# Editing a minibinder against a bacterial alpha/beta fold hydrolase

The target is an alpha/beta fold hydrolase from bacteria.

Target sequence: MLGLSLGGVVAQWLGIHVPERVDRLVLSNTAAYLGPANQWDRPILELLEAPDMQGTAETFLNNWFPAHMLRGDNEVVEGFRRTLLATRREGVAGSWAAVRDVDQRRTAALIQNPTLVIAGEHDTVTSADHGKELAATVPGARLTVLPTVHMANVEGQTEFLAAVVAFLAEGA

Starting binder sequence: SYNIFSDDFIEKYFRLQEVFEEMAKEKGLAKPLLDFFEFMQKFINSDLSDEEFEEFLKELEEKLKNS

A model of the two together, with the target as the first chain:
């Protein structure tokens, strides 16, 4: 099971609650806990009150990518921009409410699936410290820290792919 | 308290992974991995109807076949 960011929260949940449906876990640029919960109330309200998704999309992209990728004609970045502009705010609000309420700091220790944690050294959304704590909590988890911001799979594609392919090949 | 842990959302998550696994058998891991993470990141922040999800899944399959 492969997950990045909020997808990594879902992947942790699957390892905790439905381990029989999961072979191994890759948990990238994610965390077990992003609380306290009250810090999410204002961002959620601002999202729901915004006139459209333009400001929200720019906030996501600024958090996800380094400035040099945002200034260029990066096709992958522009693909994410188009998707974010088309995303209904209620879907994003729901995802943020789930992040607000999740706390897997204790239950992540129940994960028995082989696990690789990938973190971005410069990630300000889900910090490298969040990744280190997650890897220390999940029994036998391995940690790889890449010199990237949040979207390690895009920014550090070569290194990201090498780490994931090597980890998955060990189970073959 | 939210949709991303519902049975419906979780089954959609697994269906995306099944498409990835089928393409990885056919084309190797490298390219399907990159497309999967891109699409997963787009999916996780969406609240897709069943019809919208089937269209999204078809888009992923086409991307993987043509990449």
């Amino acid at each position: 099971m492969l997950g990045l960011s909020l997808g990594g929260v879902v992947a942790q949940w699957l390892g905790i609650h439905v381990p029989e449906r999961v072979d191994r876990l890759v948990l990238s640029n994610t965390a077990a806990y992003l609380g306290p919960a009250n810090q999410w109330d204002r961002p959620i309200l601002e999202l729901l009150e915004a006139p459209d998704m333009q400001g929200t999309a720019e906030t996501f992209l600024n958090n996800w990518f380094p400035a040099h990728m945002l200034r260029g004609d990066n096709e992958v970045v522009e693909g994410f921009r188009r998707t974010l502009l088309a995303t209904r705010r209620e879907g994003v609000a729901g995802s943020w409410a789930a992040v607000r309420d999740v706390d897997q700091r204790r239950t992540a220790a129940l994960i028995q699936n082989p696990t690789l944690v990938i973190a971005g050294e410069h990630d300000t959304v889900t910090s490298a410290d969040h990744g280190k704590e997650l890897a220390a909590t999940v029994p036998g988890a391995r940690l790889t820290v890449l010199p990237t911001v949040h979207m390690a799979n895009v920014e550090g594609q070569t290194e990201f792919l090498a780490a994931v392919v090597a980890f998955l090949a060990e189970g073959a | 308290s939210y949709n991303i842990f519902s049975d419906d959302f979780i089954e959609k998550y697994f269906r995306l992974q099944e498409v990835f696994e089928e393409m990885a058998k056919e084309k190797g891991l490298a390219k399907p991995l990159l497309d999967f993470f891109e699409f997963m990141q787009k999916f996780i922040n969406s609240d897709l109807s069943d019809e919208e999800f089937e269209e999204f899944l078809k888009e992923l399959e086409e991307k993987l076949k043509n990449s």

Every structure and binding change here is a computational prediction, not an experimental observation.

## Ala30 to Glu and Asn45 to Tyr

Both edits sit in the binder's second helix, where Ala30 touches target Leu161 and Asn45 only grazes the patch around target Leu6, Trp64 and Val92. The predicted binding outcome, compared with the starting design, is a gain.

Tyr45 packs against target Leu6, Phe60, Trp64, Val92 and Ser95, while Glu30 stays on Leu161. An aromatic ring probably fills this largely hydrophobic patch better than a small amide. This mutant becomes the parent sequence, the base for further edits.

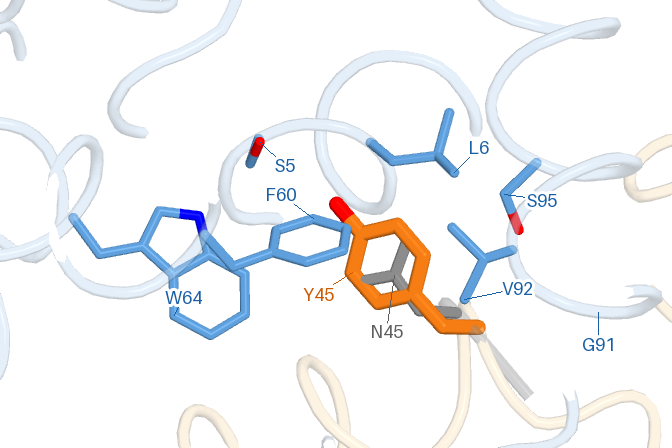
Asn45 to Tyr, with the old side chain gray, the new one orange, and target residues including Leu6, Phe60 and Trp64 blue. These views use one predicted model apiece and draw its polar contacts as dashes; the description keeps to bonds found in a majority of the models.

## Phe5 to Asp and Phe14 to Tyr

Phe5, in the binder's opening loop, rests on target Val9, Trp13 and Val102. Phe14, in its first helix, meets target Met1, Leu14 and Arg21. Together, the edits push predicted binding downward.

Tyr14 keeps the same partners, but Asp5 has no stable contact. Trading a ring for a charge beside nonpolar side chains is the likely cost. Neither edit is kept.

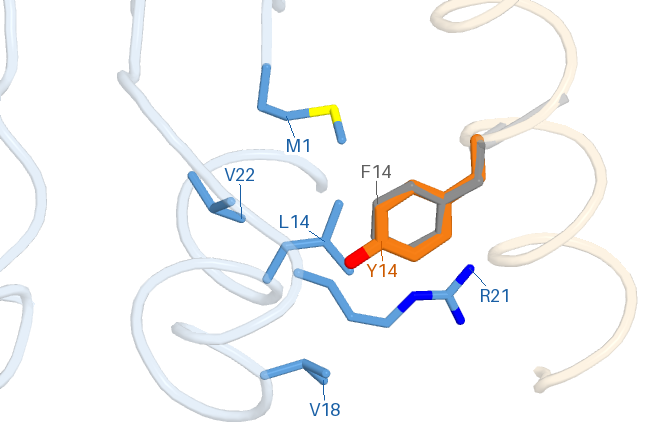
Phe14 to Tyr beside target Met1, Leu14 and Arg21.

## Leu33 to Lys and Phe37 to Tyr

On the binder's second helix, Leu33 touches target Leu161 and Val164, and Phe37 covers target Leu2, Gly3, Leu4, Asn153 and Phe160. For this mutant, the model expects binding to fall sharply.

Lys33 loses Val164, and Tyr37 loses Gly3 and Leu4. This greasy surface may accommodate the new charge or the extra hydroxyl poorly. The parent sequence stands.

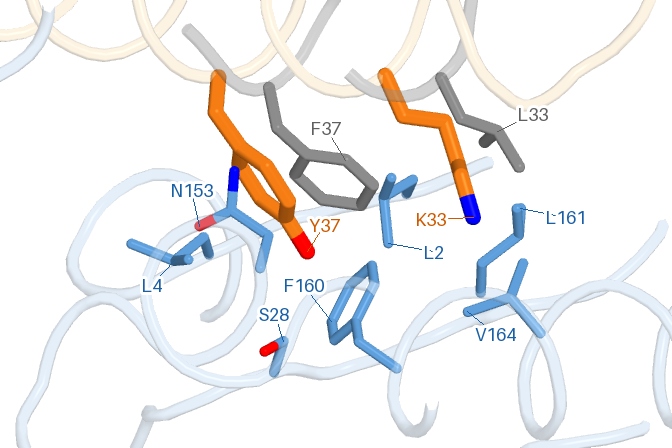
Phe37 to Tyr and Leu33 to Lys near target Leu2, Phe160 and Leu161.

## Tyr2 to Phe and Phe14 to Ile

The binder's loop residue Tyr2 lies against target Gly91 and Gly94, and its Phe14 against target Met1, Leu14 and Arg21. Relative to the parent sequence, the computed binding outcome is a gain.

Both replacements keep those partners, while binder Tyr13 adds packing on target Gly7 and Leu14 and a hydrogen bond to the Ala11 backbone. The smaller Ile14 may let its neighbor settle differently, though Phe2 could also contribute. Both edits carry forward.

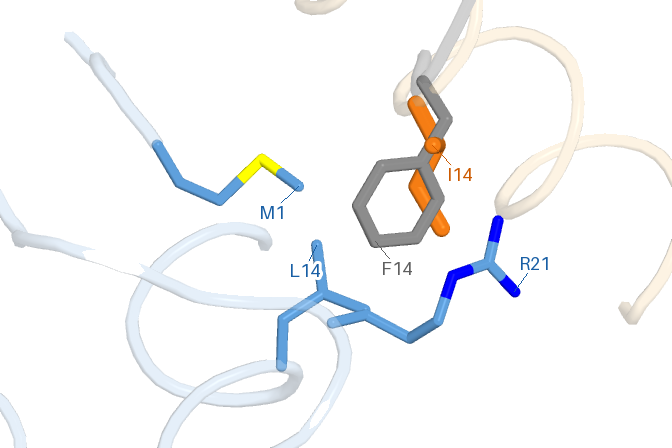
Phe14 to Ile with target Met1, Leu14 and Arg21.

## Ile10 to Lys and Tyr45 to Val

Ile10, in the binder's first helix, leans on target Trp13, and binder Tyr45 fills the patch around target Phe60. These edits drive predicted binding steeply downward and are dropped.

Lys10 still touches Trp13. Val45 contacts target Trp64, Leu84 and Thr87, but gives up Leu6, Phe60, Val92 and Ser95. Valine seems too short to replace the ring, and the lysine's charge may add a penalty.

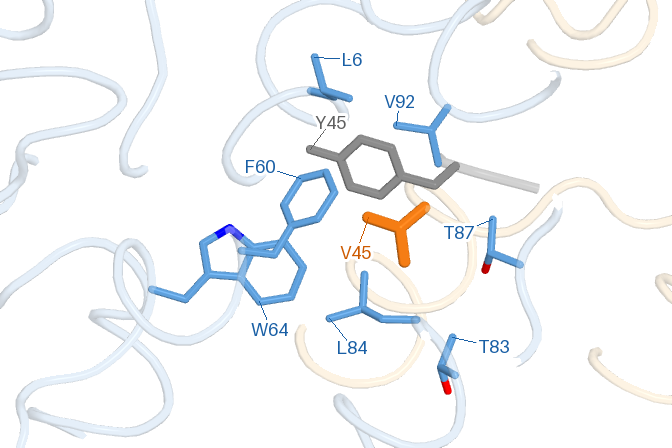
Tyr45 to Val among target Phe60, Trp64, Leu84 and Thr87.

## Tyr45 to Asp and Glu52 to Gln

Binder Tyr45 occupies that same patch, while Glu52, in the third helix, forms a salt bridge with target Arg88. The model expects binding to fall.

Asp45 manages only a hydrogen bond to target Ser95, and Gln52 has no lasting partner. Lost packing and lost charge pairing could both matter. The parent sequence is unchanged.

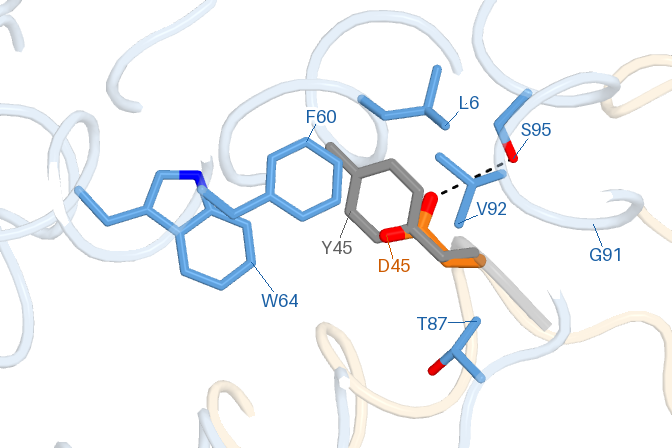
Tyr45 to Asp near target Phe60, Val92 and Ser95.

## Leu34 to Asn and Lys42 to Arg

Along the binder's second helix, Leu34 contacts target Gln157 and Leu161, and Lys42 contacts target Thr83. Against the parent sequence, the predicted result is a wash.

Arg42 preserves the charge and the Thr83 contact, while Asn34 hardly reaches the target, suggesting that the leucine's packing contributes little. Neither edit is adopted.

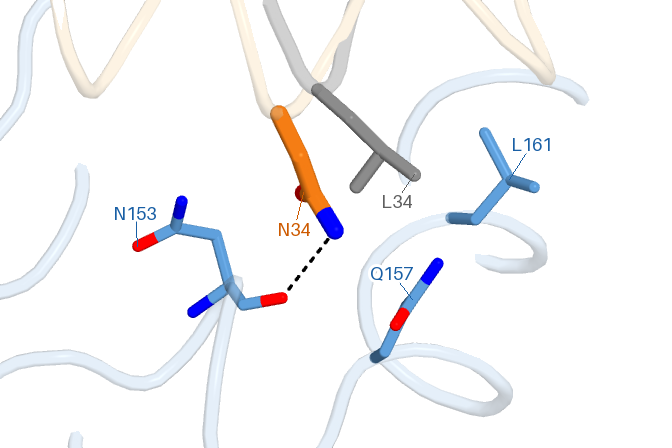
Leu34 to Asn with target Asn153, Gln157 and Leu161.

## Tyr13 to Asn and Glu30 to Asp

Tyr13, in the binder's first helix, nestles against target Gly7, Val10, Ala11 and Leu14, hydrogen bonding to the backbone there. Binder Glu30 now just skims target Leu161 and Val165. The pair pushes modelled binding downward.

Asp30 remains peripheral, and Asn13 only brushes target Met1 and Val10, so losing the tyrosine is the likelier cause. Both edits are discarded.

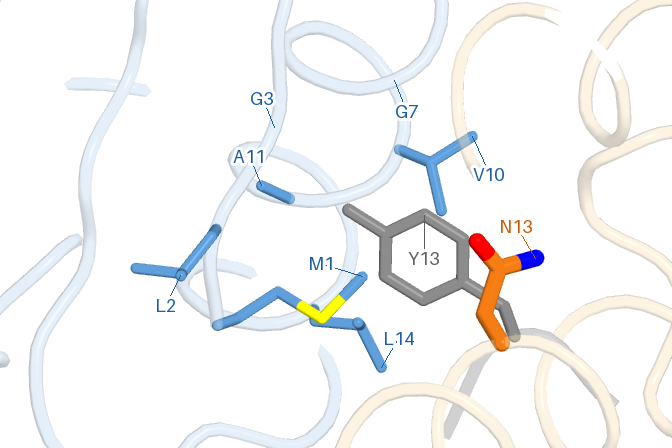
Tyr13 to Asn beside target Gly7, Val10, Ala11 and Leu14.

## Glu30 to Ala and Tyr45 to Asn

This mutant restores the binder's original residues at Glu30, on the fringe near target Leu161, and Tyr45, in the target's Phe60 patch. Binding is expected to fall.

Ala30 makes little contact. Asn45 touches target Val92 and hydrogen bonds to Ser95 but leaves Leu6, Phe60 and Trp64, which again points to the ring's value. The parent sequence stays.

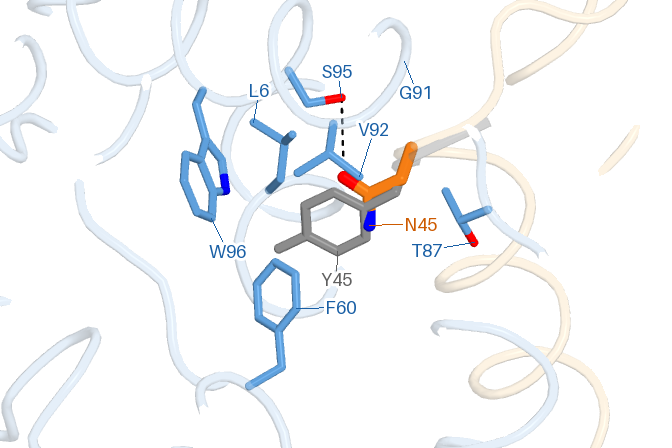
Tyr45 to Asn among target Leu6, Phe60, Val92 and Ser95.

## Phe20 to Leu and Leu34 to Glu

Phe20, in the binder's first helix, sits on target Leu2, and binder Leu34 on target Gln157 and Leu161. The computed binding outcome is a draw with the parent sequence, which is retained.

Leu20 still reaches Leu2, so a smaller hydrophobe appears sufficient. Glu34 keeps only Gln157, another sign that position 34 is forgiving.

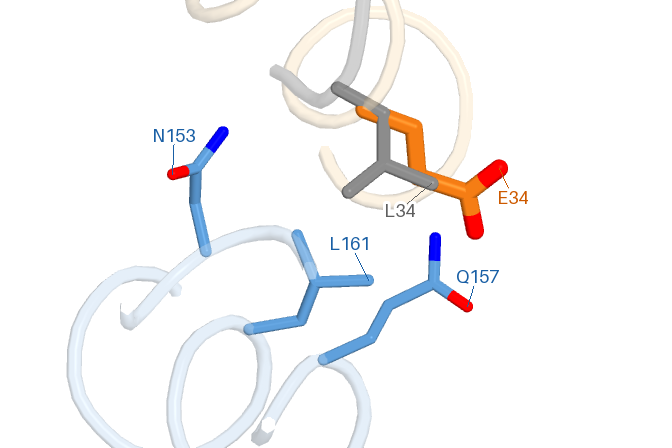
Leu34 to Glu near target Asn153, Gln157 and Leu161.

## Phe37 to Asn and Asp47 to Asn

Binder Phe37 spans the target's Leu2 to Leu4 strand, Asn153 and Phe160. Asp47, in a binder loop, makes a backbone hydrogen bond with target Arg88. These edits move predicted binding essentially nowhere and are not kept.

Asn47 scarcely meets Arg88. Asn37 retains only Asn153 but hydrogen bonds to it, perhaps offsetting the lost packing. The ring looks dispensable, so the earlier drop with Lys33 and Tyr37 more plausibly reflects added charge or bulk.

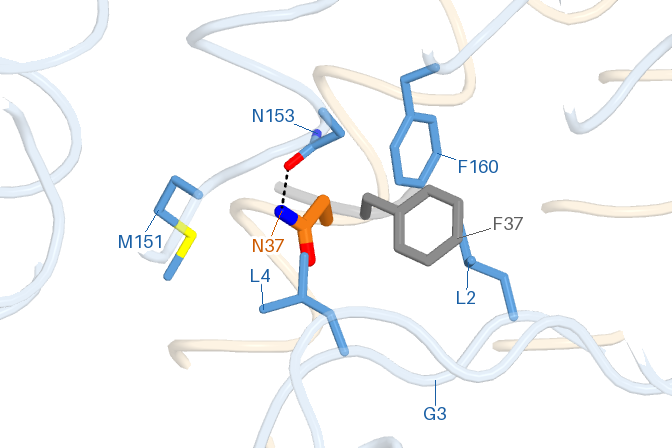
Phe37 to Asn with target Leu2, Leu4, Asn153 and Phe160.

## Glu11 to Val and Glu30 to Ser

Glu11, in the binder's first helix, forms a salt bridge with target Arg21, while binder Glu30 grazes target Leu161 and Val165. The model expects binding to hold.

Neither new residue engages the target much, but binder Glu18 takes over the bridge to Arg21, which may compensate. The parent sequence remains in place.

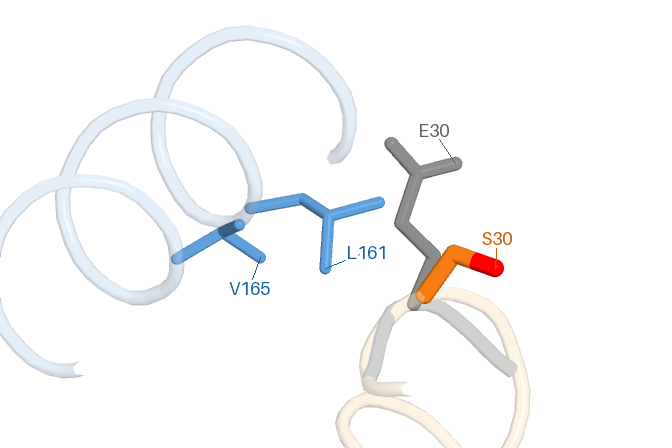
Glu30 to Ser beside target Leu161 and Val165.

## Phe2 to Tyr and Tyr13 to Val

Binder Phe2 covers target Gly91 and Gly94, and binder Tyr13 lies along the target helix from Gly7 to Leu14. Compared with the parent sequence, the predicted outcome is a wash, and neither edit stays.

Tyr2 has no steady contact, while Val13 packs against target Met1 and Val10. Given the decline with Asn13, nonpolar contact may matter more here than the tyrosine's hydrogen bonds.

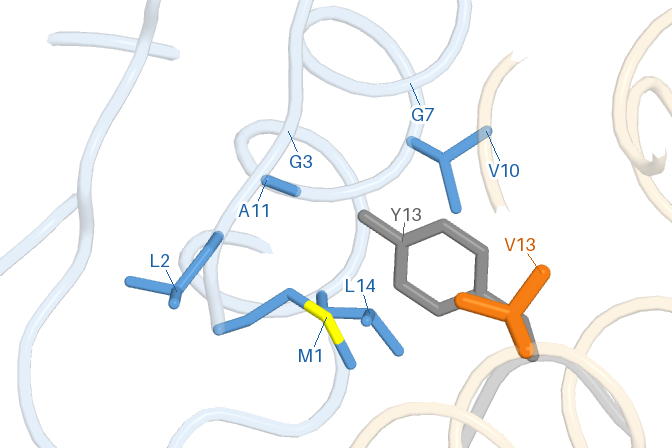
Tyr13 to Val near target Met1, Gly7, Val10 and Leu14.

## Glu30 to His and Phe36 to Met

In the binder's second helix, Glu30 sits loosely by target Leu161, and Phe36 touches target Leu2. The edits send computed binding downward and are set aside.

His30 packs against Leu161, but Met36 finds no stable partner. Losing the ring may hurt, although the Leu20 and Glu34 mutant shed the same Leu2 contact without penalty, so the contacts leave the cause unclear.

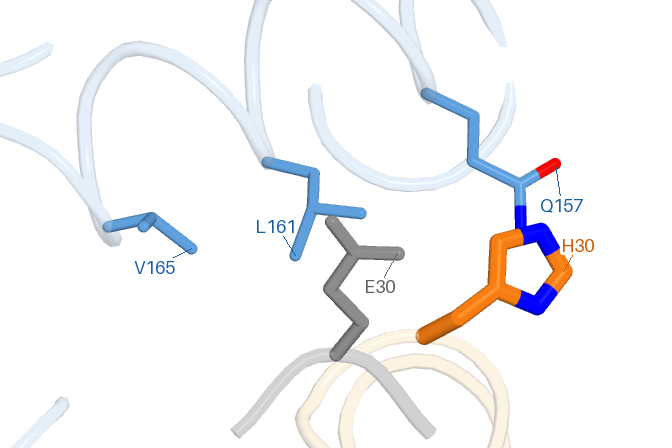
Glu30 to His with target Gln157, Leu161 and Val165.

## Glu38 to Met and Ile44 to Leu

Also in the binder's second helix, Glu38 rests on target Phe80, while Ile44 touches target Leu6 and makes a backbone hydrogen bond with Ser95. For this mutant, the model expects binding to rise.

Those contacts persist, with Met38 adding target Gly79 and Leu44 adding target Gly7. Methionine probably suits an aromatic neighbor better than a carboxylate does, and leucine's different branching may fit more closely. Both edits join the parent sequence.

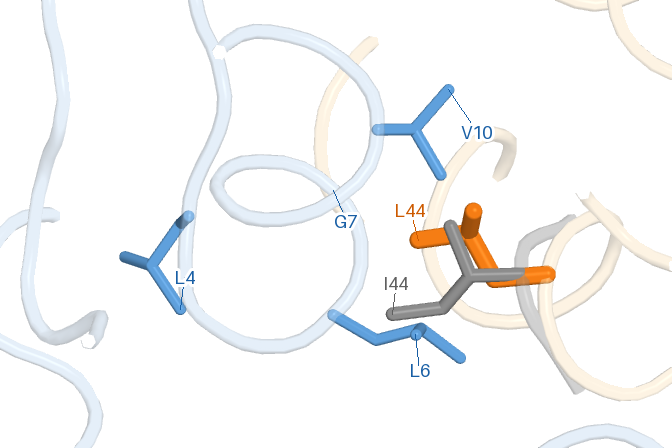
Ile44 to Leu among target Leu4, Leu6, Gly7 and Val10.

## Ile10 to Leu and Tyr45 to Phe

Binder Ile10 now touches target Trp13 and Leu14, and binder Tyr45 meets target Leu6, Phe60, Val92 and Ser95. The predicted binding outcome is a tie with the updated parent sequence, which stands.

Leu10 keeps the same partners, and Phe45 exchanges target Leu6 for Thr87. The ring, more than its hydroxyl, appears to be what this patch needs.

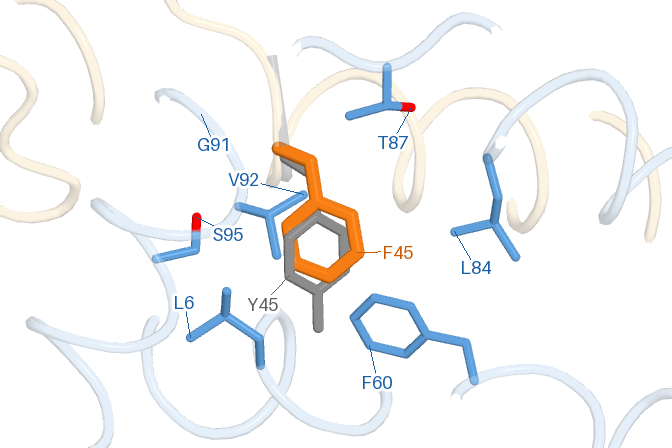
Tyr45 to Phe near target Phe60, Thr87, Val92 and Ser95.

## Glu21 to Lys and Tyr45 to Phe

Glu21, in the binder's first helix, hydrogen bonds to the backbone of target Met1, and binder Tyr45 sits in its usual patch. The edits leave modelled binding about level and are not adopted.

Lys21 loses the hydrogen bond, while Phe45 keeps all the tyrosine's partners. Neither that bond nor the hydroxyl seems essential.

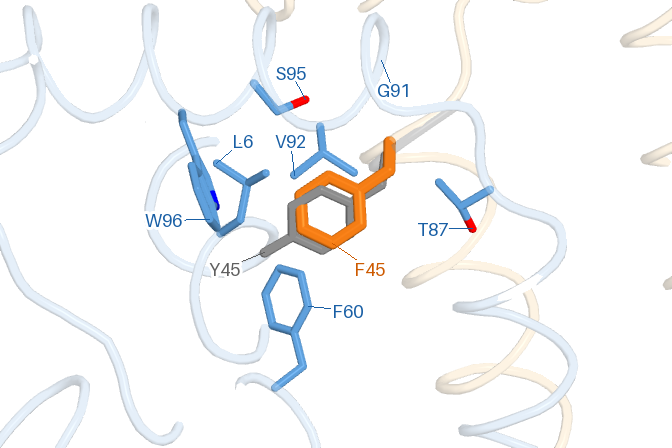
Tyr45 to Phe with target Leu6, Phe60, Val92 and Ser95.

## Gln17 to Asn and Leu44 to Ile

Gln17, in the binder's first helix, touches target Met1 and hydrogen bonds to the Leu2 backbone. Binder Leu44 lies against target Leu6 and Gly7. The model expects binding to fall sharply.

Asn17 keeps its contacts, but Ile44 loses Gly7, and binder Phe5, Glu21 and Leu33 also lose contacts. The shorter amide and altered branching may shift how the binder sits, though the contacts do not fully explain so large a drop. Neither edit is kept.

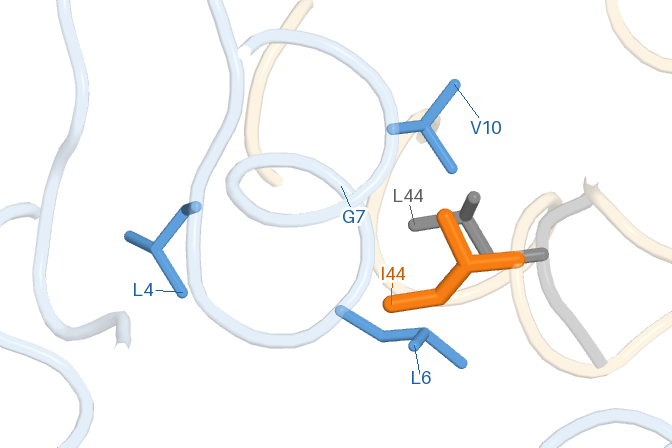
Leu44 to Ile beside target Leu4, Leu6, Gly7 and Val10.

## The resulting design

The best design carries Tyr2 to Phe, Phe14 to Ile, Ala30 to Glu, Glu38 to Met, Ile44 to Leu and Asn45 to Tyr. It is predicted to bind far better than the start, and its interface is modelled with confidence.

Final binder sequence: SFNIFSDDFIEKYIRLQEVFEEMAKEKGLEKPLLDFFMFMQKFLYSDLSDEEFEEFLKELEEKLKNS

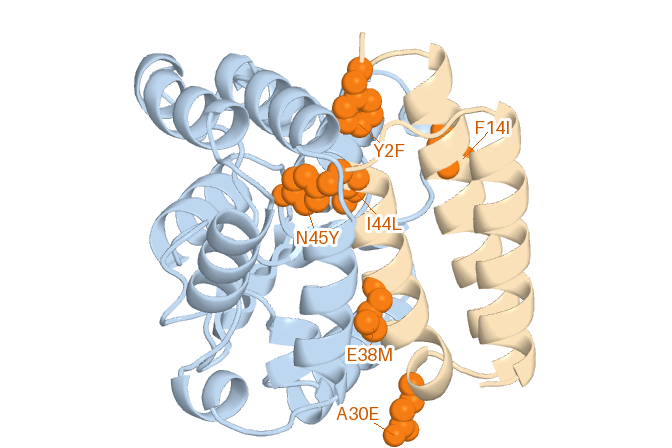
The whole final complex, with the target pale blue, the binder pale orange, and side chains that differ from the start as orange spheres.

## What this target wants from a binder

The predictions favor well-fitted nonpolar contact, though paired edits make each residue's share an inference. The clearest preference is for an aromatic ring, Tyr or Phe, at binder position 45, against target Phe60 and Val92. They also favor binder Met38 on target Phe80, binder Leu44 on target Leu6 and Gly7, and the binder's Phe2 and Ile14 together.

The modelled interface further rests on hydrophobic side chains at binder positions 5, 10 and 13, along the target helix bearing Val10, Trp13 and Leu14. Binder Leu33 by target Leu161 and binder Gln17 by target Met1 also look worth keeping. Binder positions 11, 21 and 34 appear more permissive, and position 37 accepts Asn.

The predictions disfavor mutants that put charges at binder positions 5, 10 or 33, Asn at 13, or Asn, Asp or Val at 45. Even conservative swaps deserve caution, as the large predicted loss with Asn17 and Ile44 shows.